The binder covers a mixed surface on prefoldin subunit beta from a TACK group archaeon, where helices lie beside a pair of strands. The helices present small and aliphatic side chains among charged ones, and the strands offer tyrosines, more charges and a backbone edge.

Target sequence: MSYVEAKYRELLEEIESTRLRIAEFTAELQGIEEALSRLENLPDDAVLYERAGHIYVRRTKEETLIDLKARRNMLSSLIEELKKKENRARTELKQLVESVKAGEAGA

The binder is a nanobody, with this starting sequence: EVQLAESGGGLVEPGGSLRLSCAASGRISSNIDLGWGRQAPGKQRELVATINSGGTTIYVDSVKGRFTISRDNAKNTVYLQMNSLKPEDTAVYYCNALLEILDFYFPVSWGQGTQVTVSS

The predicted pose of the binder on its target:
């Protein structure tokens, strides 16, 4: 396998894996938005439960809002970072293909 | 919404057994966990056991090995088999429905409750 062929495959794998992670994080973000919407409809003194290993832990509405908003911000930042990574990989792949075509034509 | 109806409570001696039943009606999606909670006199309501649509169960530590939750999906009925009962198990037992979103569980319904009294 030539260096160019190995690099081409590596970039394709990076693009595909990055797209899959973006899809996973986007689905999780949608779940967070749904959870925030349901919290909005609860009384301020409502009690929720969170799974922690093999048990349920009681949570307040306030604690849960803080946690979910922090998770939302983190996921949004991760998705933006992954989109930038995907774009860089796609640009690099395009440049690799163009450089090969230019070499073949000059030959 | 989900409606829940409990039965099976009563008076029992320490070491005895009871089986609670809960008939669930309405729309029960796959992310609805069914289960049981209890409230002892002067205490906050606590979860006791849950079972999801796939049959995965979670118990509170104080009842592990003594209580068994089961679910009949065809009848939309949840059971709590309570063995080796102790006076500290005395409480009003409530059937419940919890909506799972991520790792959070939102109560969507509670039953009316059934009294369990463990006394000699």
């Amino acid at each position: 396998m030539s260096y160019v062929e190995a690099k081409y495959r590596e970039l394709l794998e990076e693009i595909e894996s990055t797209r899959l992670r973006i899809a996973e994080f986007t689905a999780e973000l949608q779940g967070i938005e749904e959870a925030l919407s349901r919290l909005e409809n609860l009384p301020d003194d409502a009690v929720l439960y969170e799974r922690a290993g093999h048990i349920y832990v009681r949570r307040t509405k306030e604690e849960t809002l803080i946690d979910l908003k922090a998770r939302r911000n983190m996921l949004s930042s991760l998705i933006e970072e992954l989109k930038k990574k995907e774009n860089r990989a796609r640009t690099e792949l395009k440049q690799l293909v163009e450089s090969v075509k230019a070499g073949e034509a000059g030959a | 919404e989900v409606q829940l109806a409990e039965s099976g409570g009563g008076l029992v001696e320490p070491g005895g057994s009871l089986r609670l039943s809960c008939a669930a009606s309405g729309r029960i999606s796959s992310n609805i966990d069914l289960g049981w909670g209890r409230q002892a006199p002067g205490k906050q309501r606590e979860l006791v056991a849950t079972i999801n649509s796939g049959g995965t169960t979670i118990y509170v530590d104080s009842v592990k090995g003594r209580f068994t939750i089961s679910r009949d999906n065809a009848k939309n009925t949840v059971y709590l088999q309570m063995n080796s009962l102790k006076p500290e198990d005395t409480a009003v037992y409530y059937c419940n429905a919890l909506l799972e979103i991520l790792d959070f569980y939102f109560p969507v319904s509670w039953g009316q409750g059934t009294q369990v009294t463990v006394s000699s």

Residues are numbered sequentially along each chain, without an antibody numbering scheme. Every structure and binding effect described here is a computational prediction, and none has been measured.

At the outset, the binder's CDR3 loop spans the site. Its Leu99, Ile101 and Leu102 lie along the target helix running from Gly31 to Arg38, and its residues 103 to 106 reach the strands and neighboring helices. The binder's Leu47, Thr50 and Ile58 gather around target Tyr56. Each step is compared with the parent sequence, meaning the best design up to that point.

## Step 1: F104P

Judge the F104P variant: does predicted binding to the target drop? No, it holds about steady. Binder Phe104 rests against target Glu50, Thr64 and Leu68. Proline keeps only the Glu50 contact and makes a backbone hydrogen bond with target Arg51.

The pose also shifts. Binder Asp33 gains a salt bridge to target Arg51 and a hydrogen bond to Tyr56, while binder Leu99 and Ile101 lose their contacts with target Arg38 and Gly31, respectively. Gains and losses appear to cancel, and the parent sequence stays.

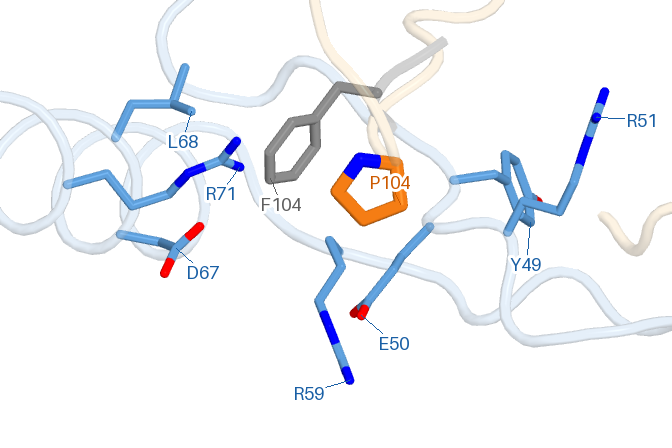
F104P near target Glu50, Arg51 and Leu68, with the old side chain in gray, the new one in orange and the target's residues in blue. Only one of the repeated predictions is pictured each time, with dashes for its possible hydrogen bonds; the discussion ignores those that don't recur across predictions.

## Step 2: Y105E

Is Y105E likely to be harmful to binding? No, it is predicted to be roughly neutral. Binder Tyr105 lies against target Tyr49, Arg51 and Tyr56, and its backbone hydrogen-bonds to Tyr49. Glutamate keeps the backbone bond and the Tyr56 contact, adding a salt bridge to Arg51 and a hydrogen bond to Tyr56. Binder Asp33 also pairs with that arginine. These polar interactions plausibly make up for the missing ring, but the substitution is not carried forward.

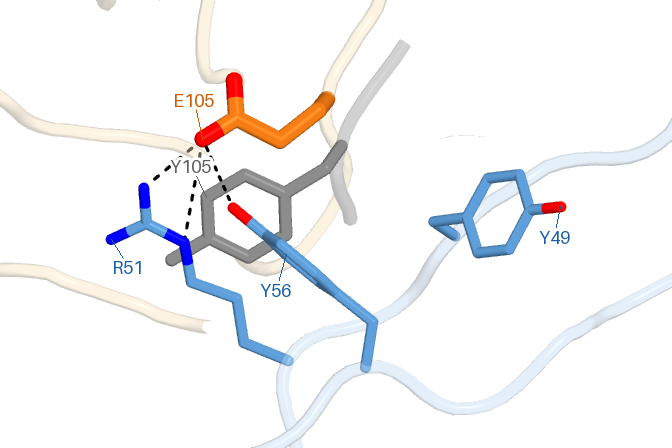
Y105E beside target Tyr49, Arg51 and Tyr56.

## Step 3: I101H

How does predicted affinity change with I101H? It falls sharply. Binder Ile101 sits against target Gly31, Glu34 and Ala35, where small residues leave a shallow patch on the helix. With histidine, the binder cannot be placed reliably, so there are no new contacts to interpret. A rigid, polar ring may fit this patch poorly, though that is only a guess. Isoleucine stays.

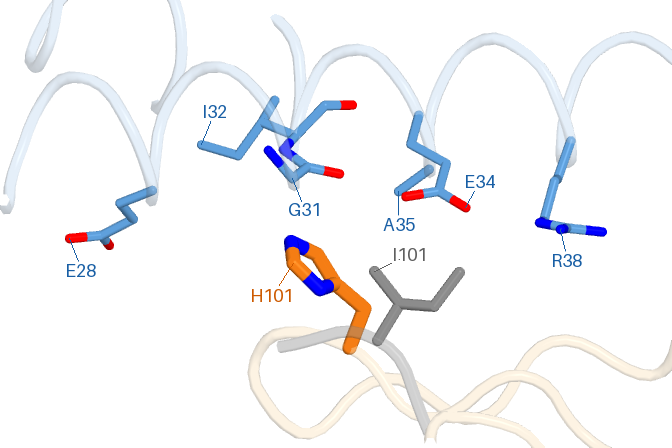
I101H by the target helix bearing Gly31, Glu34 and Ala35.

## Step 4: D103Y

Would D103Y be a step backward for this binder? No, the prediction is a step forward. Binder Asp103 puts a negative charge close to target Glu50. Tyrosine removes that charge, leans against the glutamate and preserves the backbone hydrogen bond to target Arg51. Replacing repulsion with packing is the likely benefit.

Contacts elsewhere rearrange, with binder Ile101 reaching target Leu39 and binder Leu99 leaving target Arg38, among other changes. D103Y joins the parent sequence.

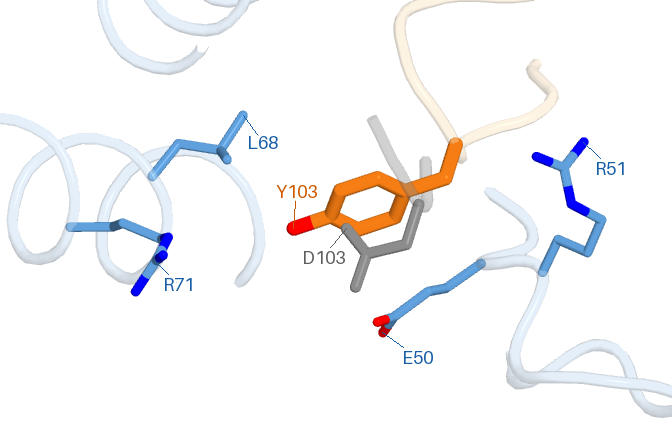
D103Y among target Glu50, Arg51, Leu68 and Arg71.

## Step 5: F104Y

Is the F104Y variant expected to keep, gain or lose binding to the target? It is expected to lose binding. Tyrosine touches target Glu50, Thr64 and Leu68, just as phenylalanine does, so the contacts do not explain the decline. The added hydroxyl finds no hydrogen-bond partner on the target and may be costly to shield from water. The parent sequence keeps Phe104.

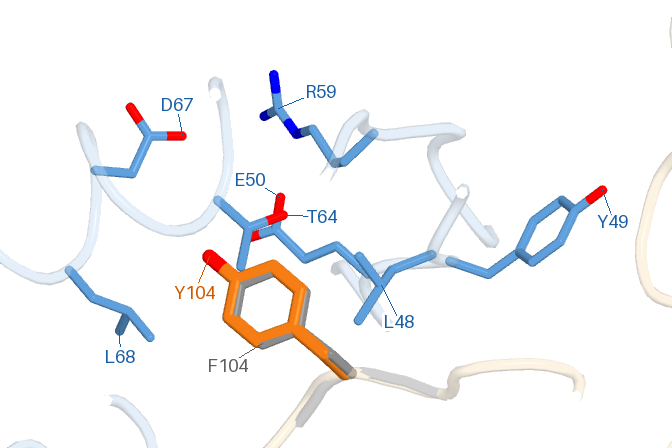
F104Y amid target Leu48, Glu50, Thr64 and Leu68.

## Step 6: E100R/F104V

Tighter or looser binding after E100R/F104V? Tighter, according to the prediction. Binder Glu100 only grazes target Arg38 and Arg51, and the arginine replacing it makes no lasting contact. At binder position 104, valine keeps target Thr64 and Leu68 and exchanges Glu50 for Leu48. Binder Leu99 also returns to target Arg38.

A compact aliphatic side chain may suit these leucines, while the charge reversal could affect the loop or act at a distance. Neither substitution is tested alone, so the gain belongs to the pair. Both enter the parent sequence.

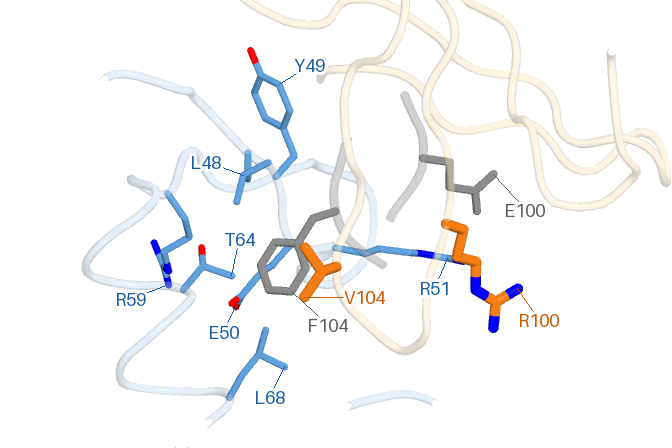
E100R/F104V with target Leu48, Glu50, Arg51, Thr64 and Leu68.

## Step 7: Y103T/V104F

Does the Y103T/V104F variant bind the target less well in the prediction? Yes, it drops steeply. In the current parent sequence, binder Tyr103 stretches across target Glu50, Leu68 and Arg71. Threonine hydrogen-bonds to Glu50 and makes a backbone bond with Arg51, but gives up that broad packing. Phenylalanine at 104 keeps valine's partners and adds Glu50, while binder Leu102 loses touch with target Glu28.

The new hydrogen bonds do not rescue the design. Losing the tyrosine ring, adding bulk at 104 or both could be responsible, and neither substitution is kept.

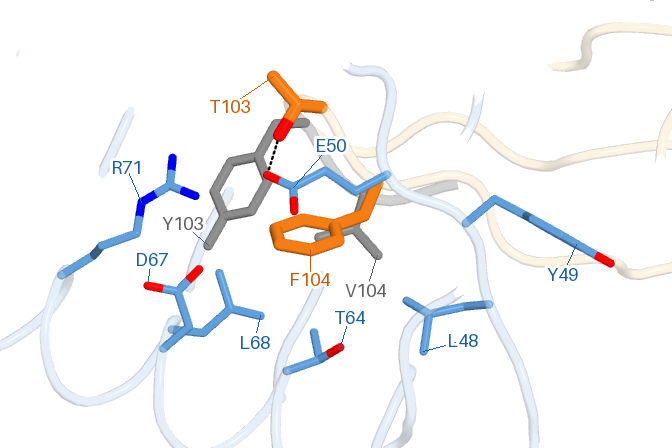
Y103T/V104F near target Leu48, Glu50, Leu68 and Arg71.

## Step 8: L99H/I101L

Is L99H/I101L likely to harm binding? Yes, the predicted harm is large. Histidine at binder position 99 keeps leucine's contact with target Arg38 and adds a hydrogen bond to it. Leucine at 101 touches target Glu34, Ala35 and Arg38, as isoleucine does in the parent sequence. Farther away, binder Gln44 loses contact with target Arg58.

Such modest changes do not account for so large a decline, and the cost cannot be assigned to either substitution. The parent sequence is unchanged.

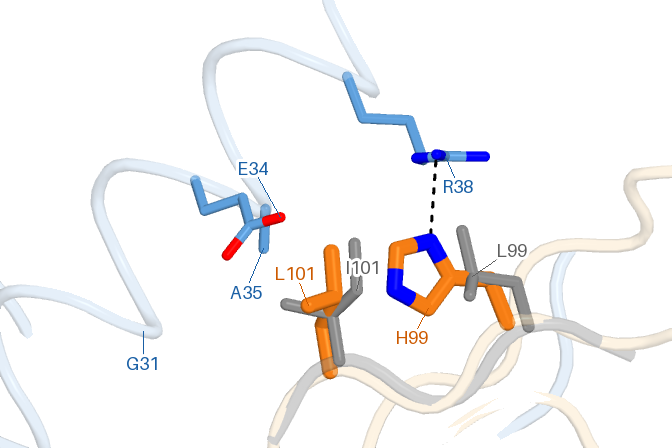
L99H/I101L along target Gly31, Glu34, Ala35 and Arg38.

## Step 9: I58V/I101Q

What happens to predicted affinity with I58V/I101Q? It stays about level. In the binder's CDR2, the shorter Val58 still reaches target Arg51 and Tyr56. Binder Gln101 trades isoleucine's packing along the helix for a hydrogen bond to target Arg38.

Position 101 can therefore hold a polar residue, at least in this pairing, perhaps because a flexible side chain can turn toward a partner. The pair brings no gain and is left behind.

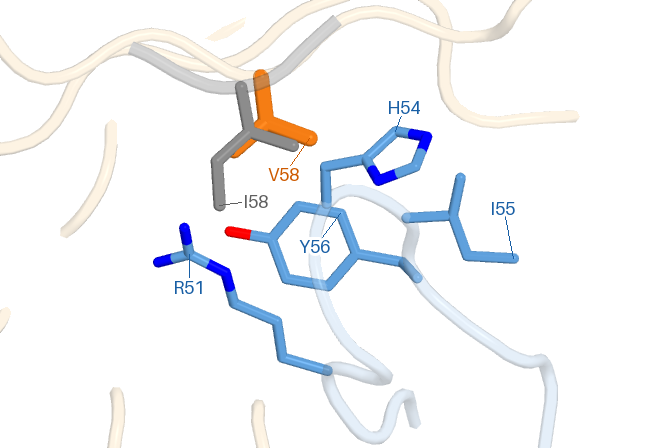
I58V beside target Arg51, His54, Ile55 and Tyr56.

## Step 10: Y105E

Would Y105E set the binder back now that the parent sequence carries E100R/D103Y/F104V? Yes, predicted binding becomes much worse. Glutamate retains only the backbone hydrogen bond to target Tyr49. The ring's packing is gone, and the salt bridge and side-chain hydrogen bond of step 2 do not form. Binder Leu102 and Tyr103 also lose target Glu28 and Arg71, respectively.

Glutamate seems tolerable here only when it finds polar partners, which can depend on the rest of the loop. Tyr105 stays.

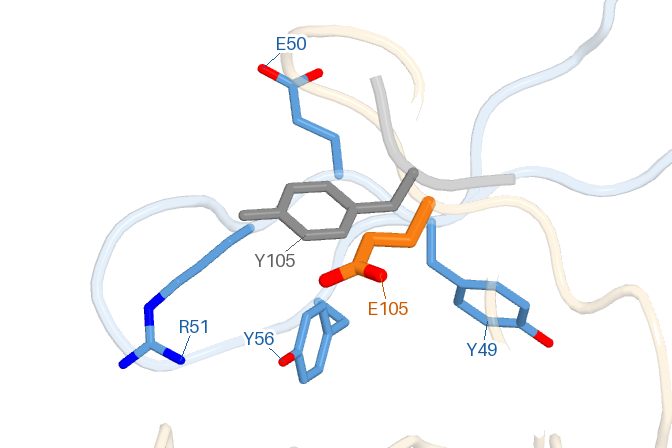
Y105E near target Tyr49, Glu50, Arg51 and Tyr56.

## Step 11: L102Y

Should the L102Y variant be expected to keep, gain or lose binding? It is predicted to gain. Binder Leu102 touches target Glu28, Gly31 and Ile32, all on one helix. Tyrosine keeps these contacts, hydrogen-bonds to Glu28 and extends to Leu68 and Arg71 on another target helix. Its ring and hydroxyl appear well matched to a hydrophobic patch bordered by charges. L102Y joins the parent sequence.

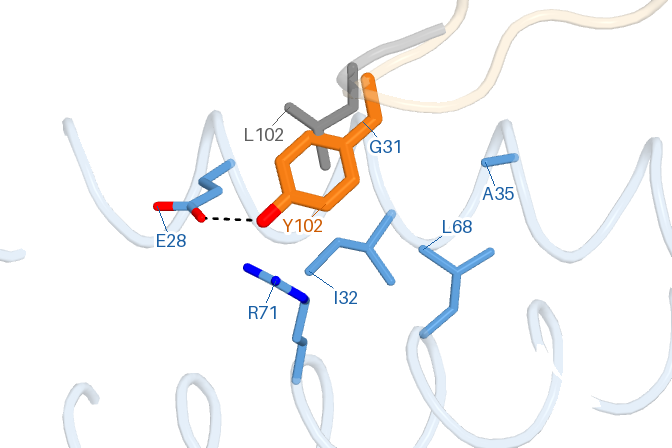
L102Y among target Glu28, Gly31, Ile32, Leu68 and Arg71.

## Step 12: Y102M/Y105V

Is modelled binding tighter or looser after Y102M/Y105V? Much looser. Binder Met102 touches only target Ile32 and Ala35, giving up the Glu28 hydrogen bond and the reach to Leu68 and Arg71. Binder Val105 keeps the backbone bond and contacts with target Tyr49 and Tyr56, but loses Arg51.

Binder Asp33 and Leu98 also part from target Tyr56. Coverage shrinks on both helices and strands, which probably explains the decline, though each substitution's share is unknown. Both tyrosines stay.

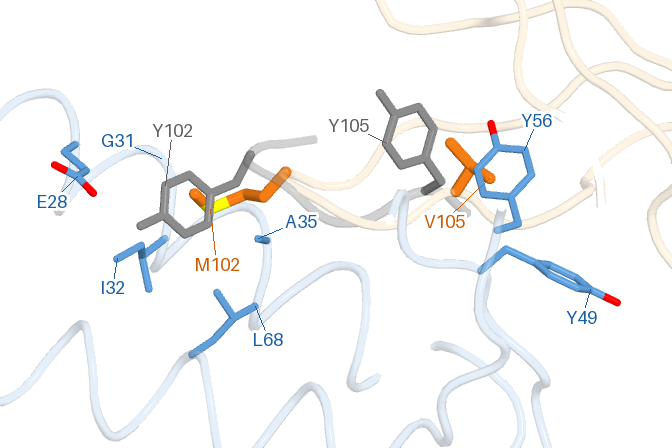
Y102M/Y105V with target Glu28, Ile32, Ala35, Tyr49 and Tyr56.

## Step 13: Y105R

Consider the Y105R variant: does predicted binding drop? Yes, it drops. Like the tyrosine it replaces, binder Arg105 keeps the backbone bond and lies against target Tyr49 and Tyr56. However, it brings a positive charge close to target Arg51, where the ring previously packed. That repulsion likely outweighs a new hydrogen bond from binder Tyr102 to target Arg71. The substitution is not kept.

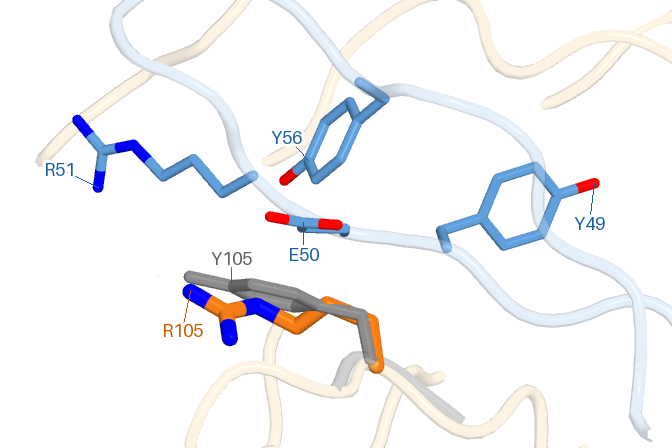
Y105R next to target Tyr49, Arg51 and Tyr56.

## Step 14: L99W/I101L

Is L99W/I101L likely to hurt binding? Yes, it is predicted to hurt badly. Binder Trp99 touches only target Arg38, so its extra bulk reaches nothing new. Leucine at 101 moves from isoleucine's place on target Glu34 and Ala35 to Arg38 and Leu39. Binder Tyr102 loses target Gly31, and binder Asp33 and Leu98 lose target Tyr56.

The loop may be sitting less snugly. I101L also appears in step 8, but both times position 99 changes with it, so it cannot be blamed alone. The parent sequence stands.

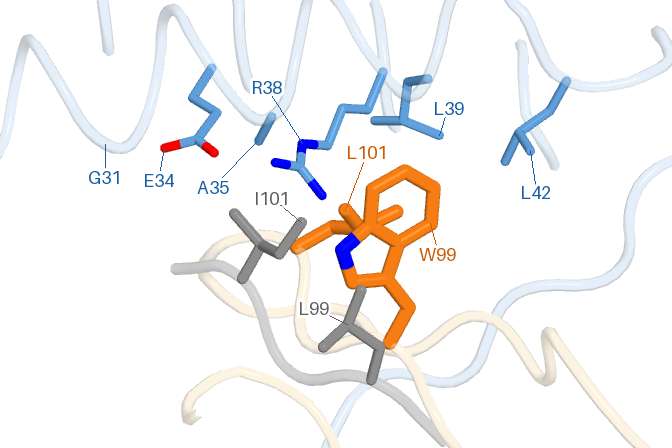
L99W/I101L along target Glu34, Ala35, Arg38 and Leu39.

## Step 15: F106R

What change in predicted affinity results from F106R? It falls a long way. Binder Phe106 nestles between helix and strand, against target Ala35, Arg38, Leu39, Leu42 and Leu48. Arginine retains only Leu42 and Leu48, and contacts around target Tyr56 and Arg38 are lost elsewhere too. A charged, flexible side chain is probably a poor substitute for the ring in this largely hydrophobic pocket. Phe106 stays.

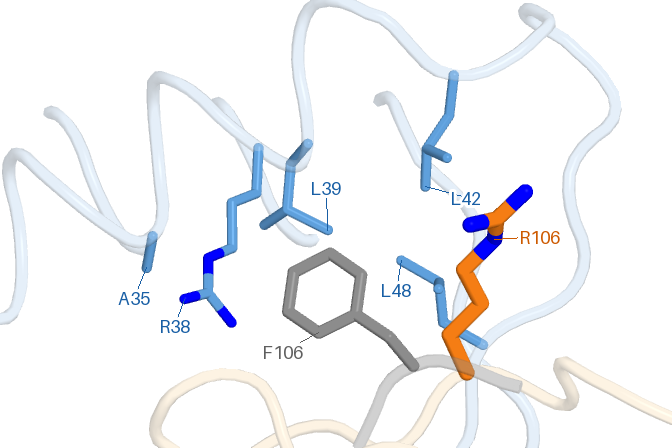
F106R among target Ala35, Arg38, Leu39, Leu42 and Leu48.

## Step 16: Y102F

Would Y102F be a step backward? Yes, predicted binding worsens. Binder Phe102 still touches target Glu28, Ile32 and Leu68, but without the hydroxyl it loses the Glu28 hydrogen bond, along with the Gly31 and Arg71 contacts. This single substitution suggests that the hydroxyl matters, both by bonding and perhaps by positioning the ring. Tyr102 stays.

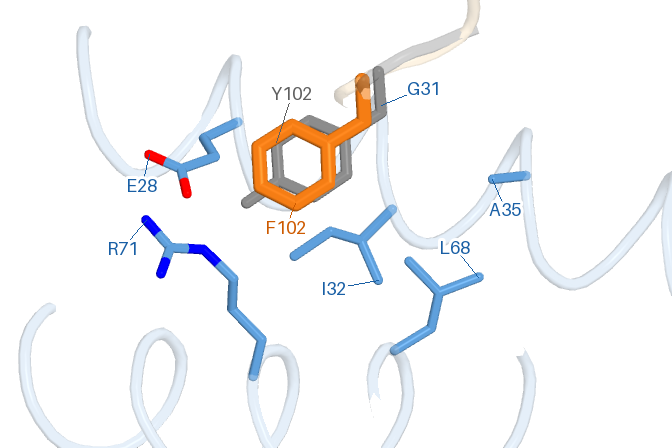
Y102F near target Glu28, Ile32, Leu68 and Arg71.

## The resulting design

The best design is the one from step 11, which carries E100R/L102Y/D103Y/F104V. It is predicted to bind far better than the starting nanobody, and its interface is modelled with confidence.

Final sequence: EVQLAESGGGLVEPGGSLRLSCAASGRISSNIDLGWGRQAPGKQRELVATINSGGTTIYVDSVKGRFTISRDNAKNTVYLQMNSLKPEDTAVYYCNALLRIYYVYFPVSWGQGTQVTVSS

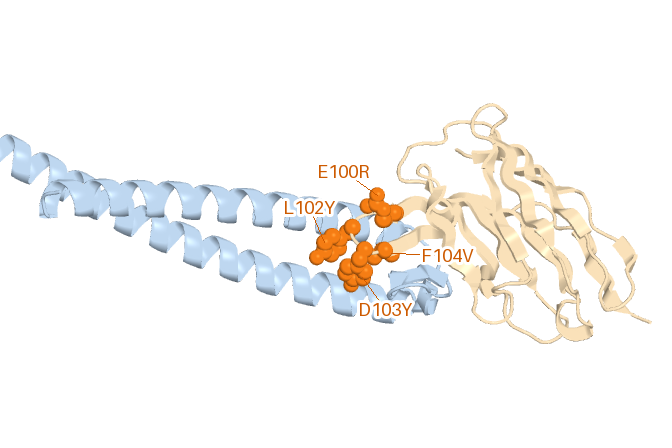
The whole final complex, with the target in pale blue, the binder in pale orange and the side chains that differ from the start as orange spheres.

## What this target wants

The predictions favor an interface carried by binder residues 102 to 106. They favor tyrosine at 102, spanning the helices and hydrogen-bonding to target Glu28, and tyrosine at 103, giving an uncharged surface beside target Glu50. Valine at 104, favored together with Arg100, sits among target Leu48, Thr64 and Leu68. Tyrosine at 105 covers target Tyr49, Arg51 and Tyr56, while phenylalanine at 106 fills the hydrophobic pocket. Binder Leu99 and Ile101 are the safest choices along the helix, and framework and CDR2 contacts around target Tyr56 support the loop.

The predictions disfavor like charges beside target Glu50 or Arg51, histidine at binder position 101, tyrosine at 104 and arginine at 106. They also warn against trading broad aromatic contacts for polar ones that depend on the surrounding loop, since a substitution that looks neutral in one parent sequence can be costly in another.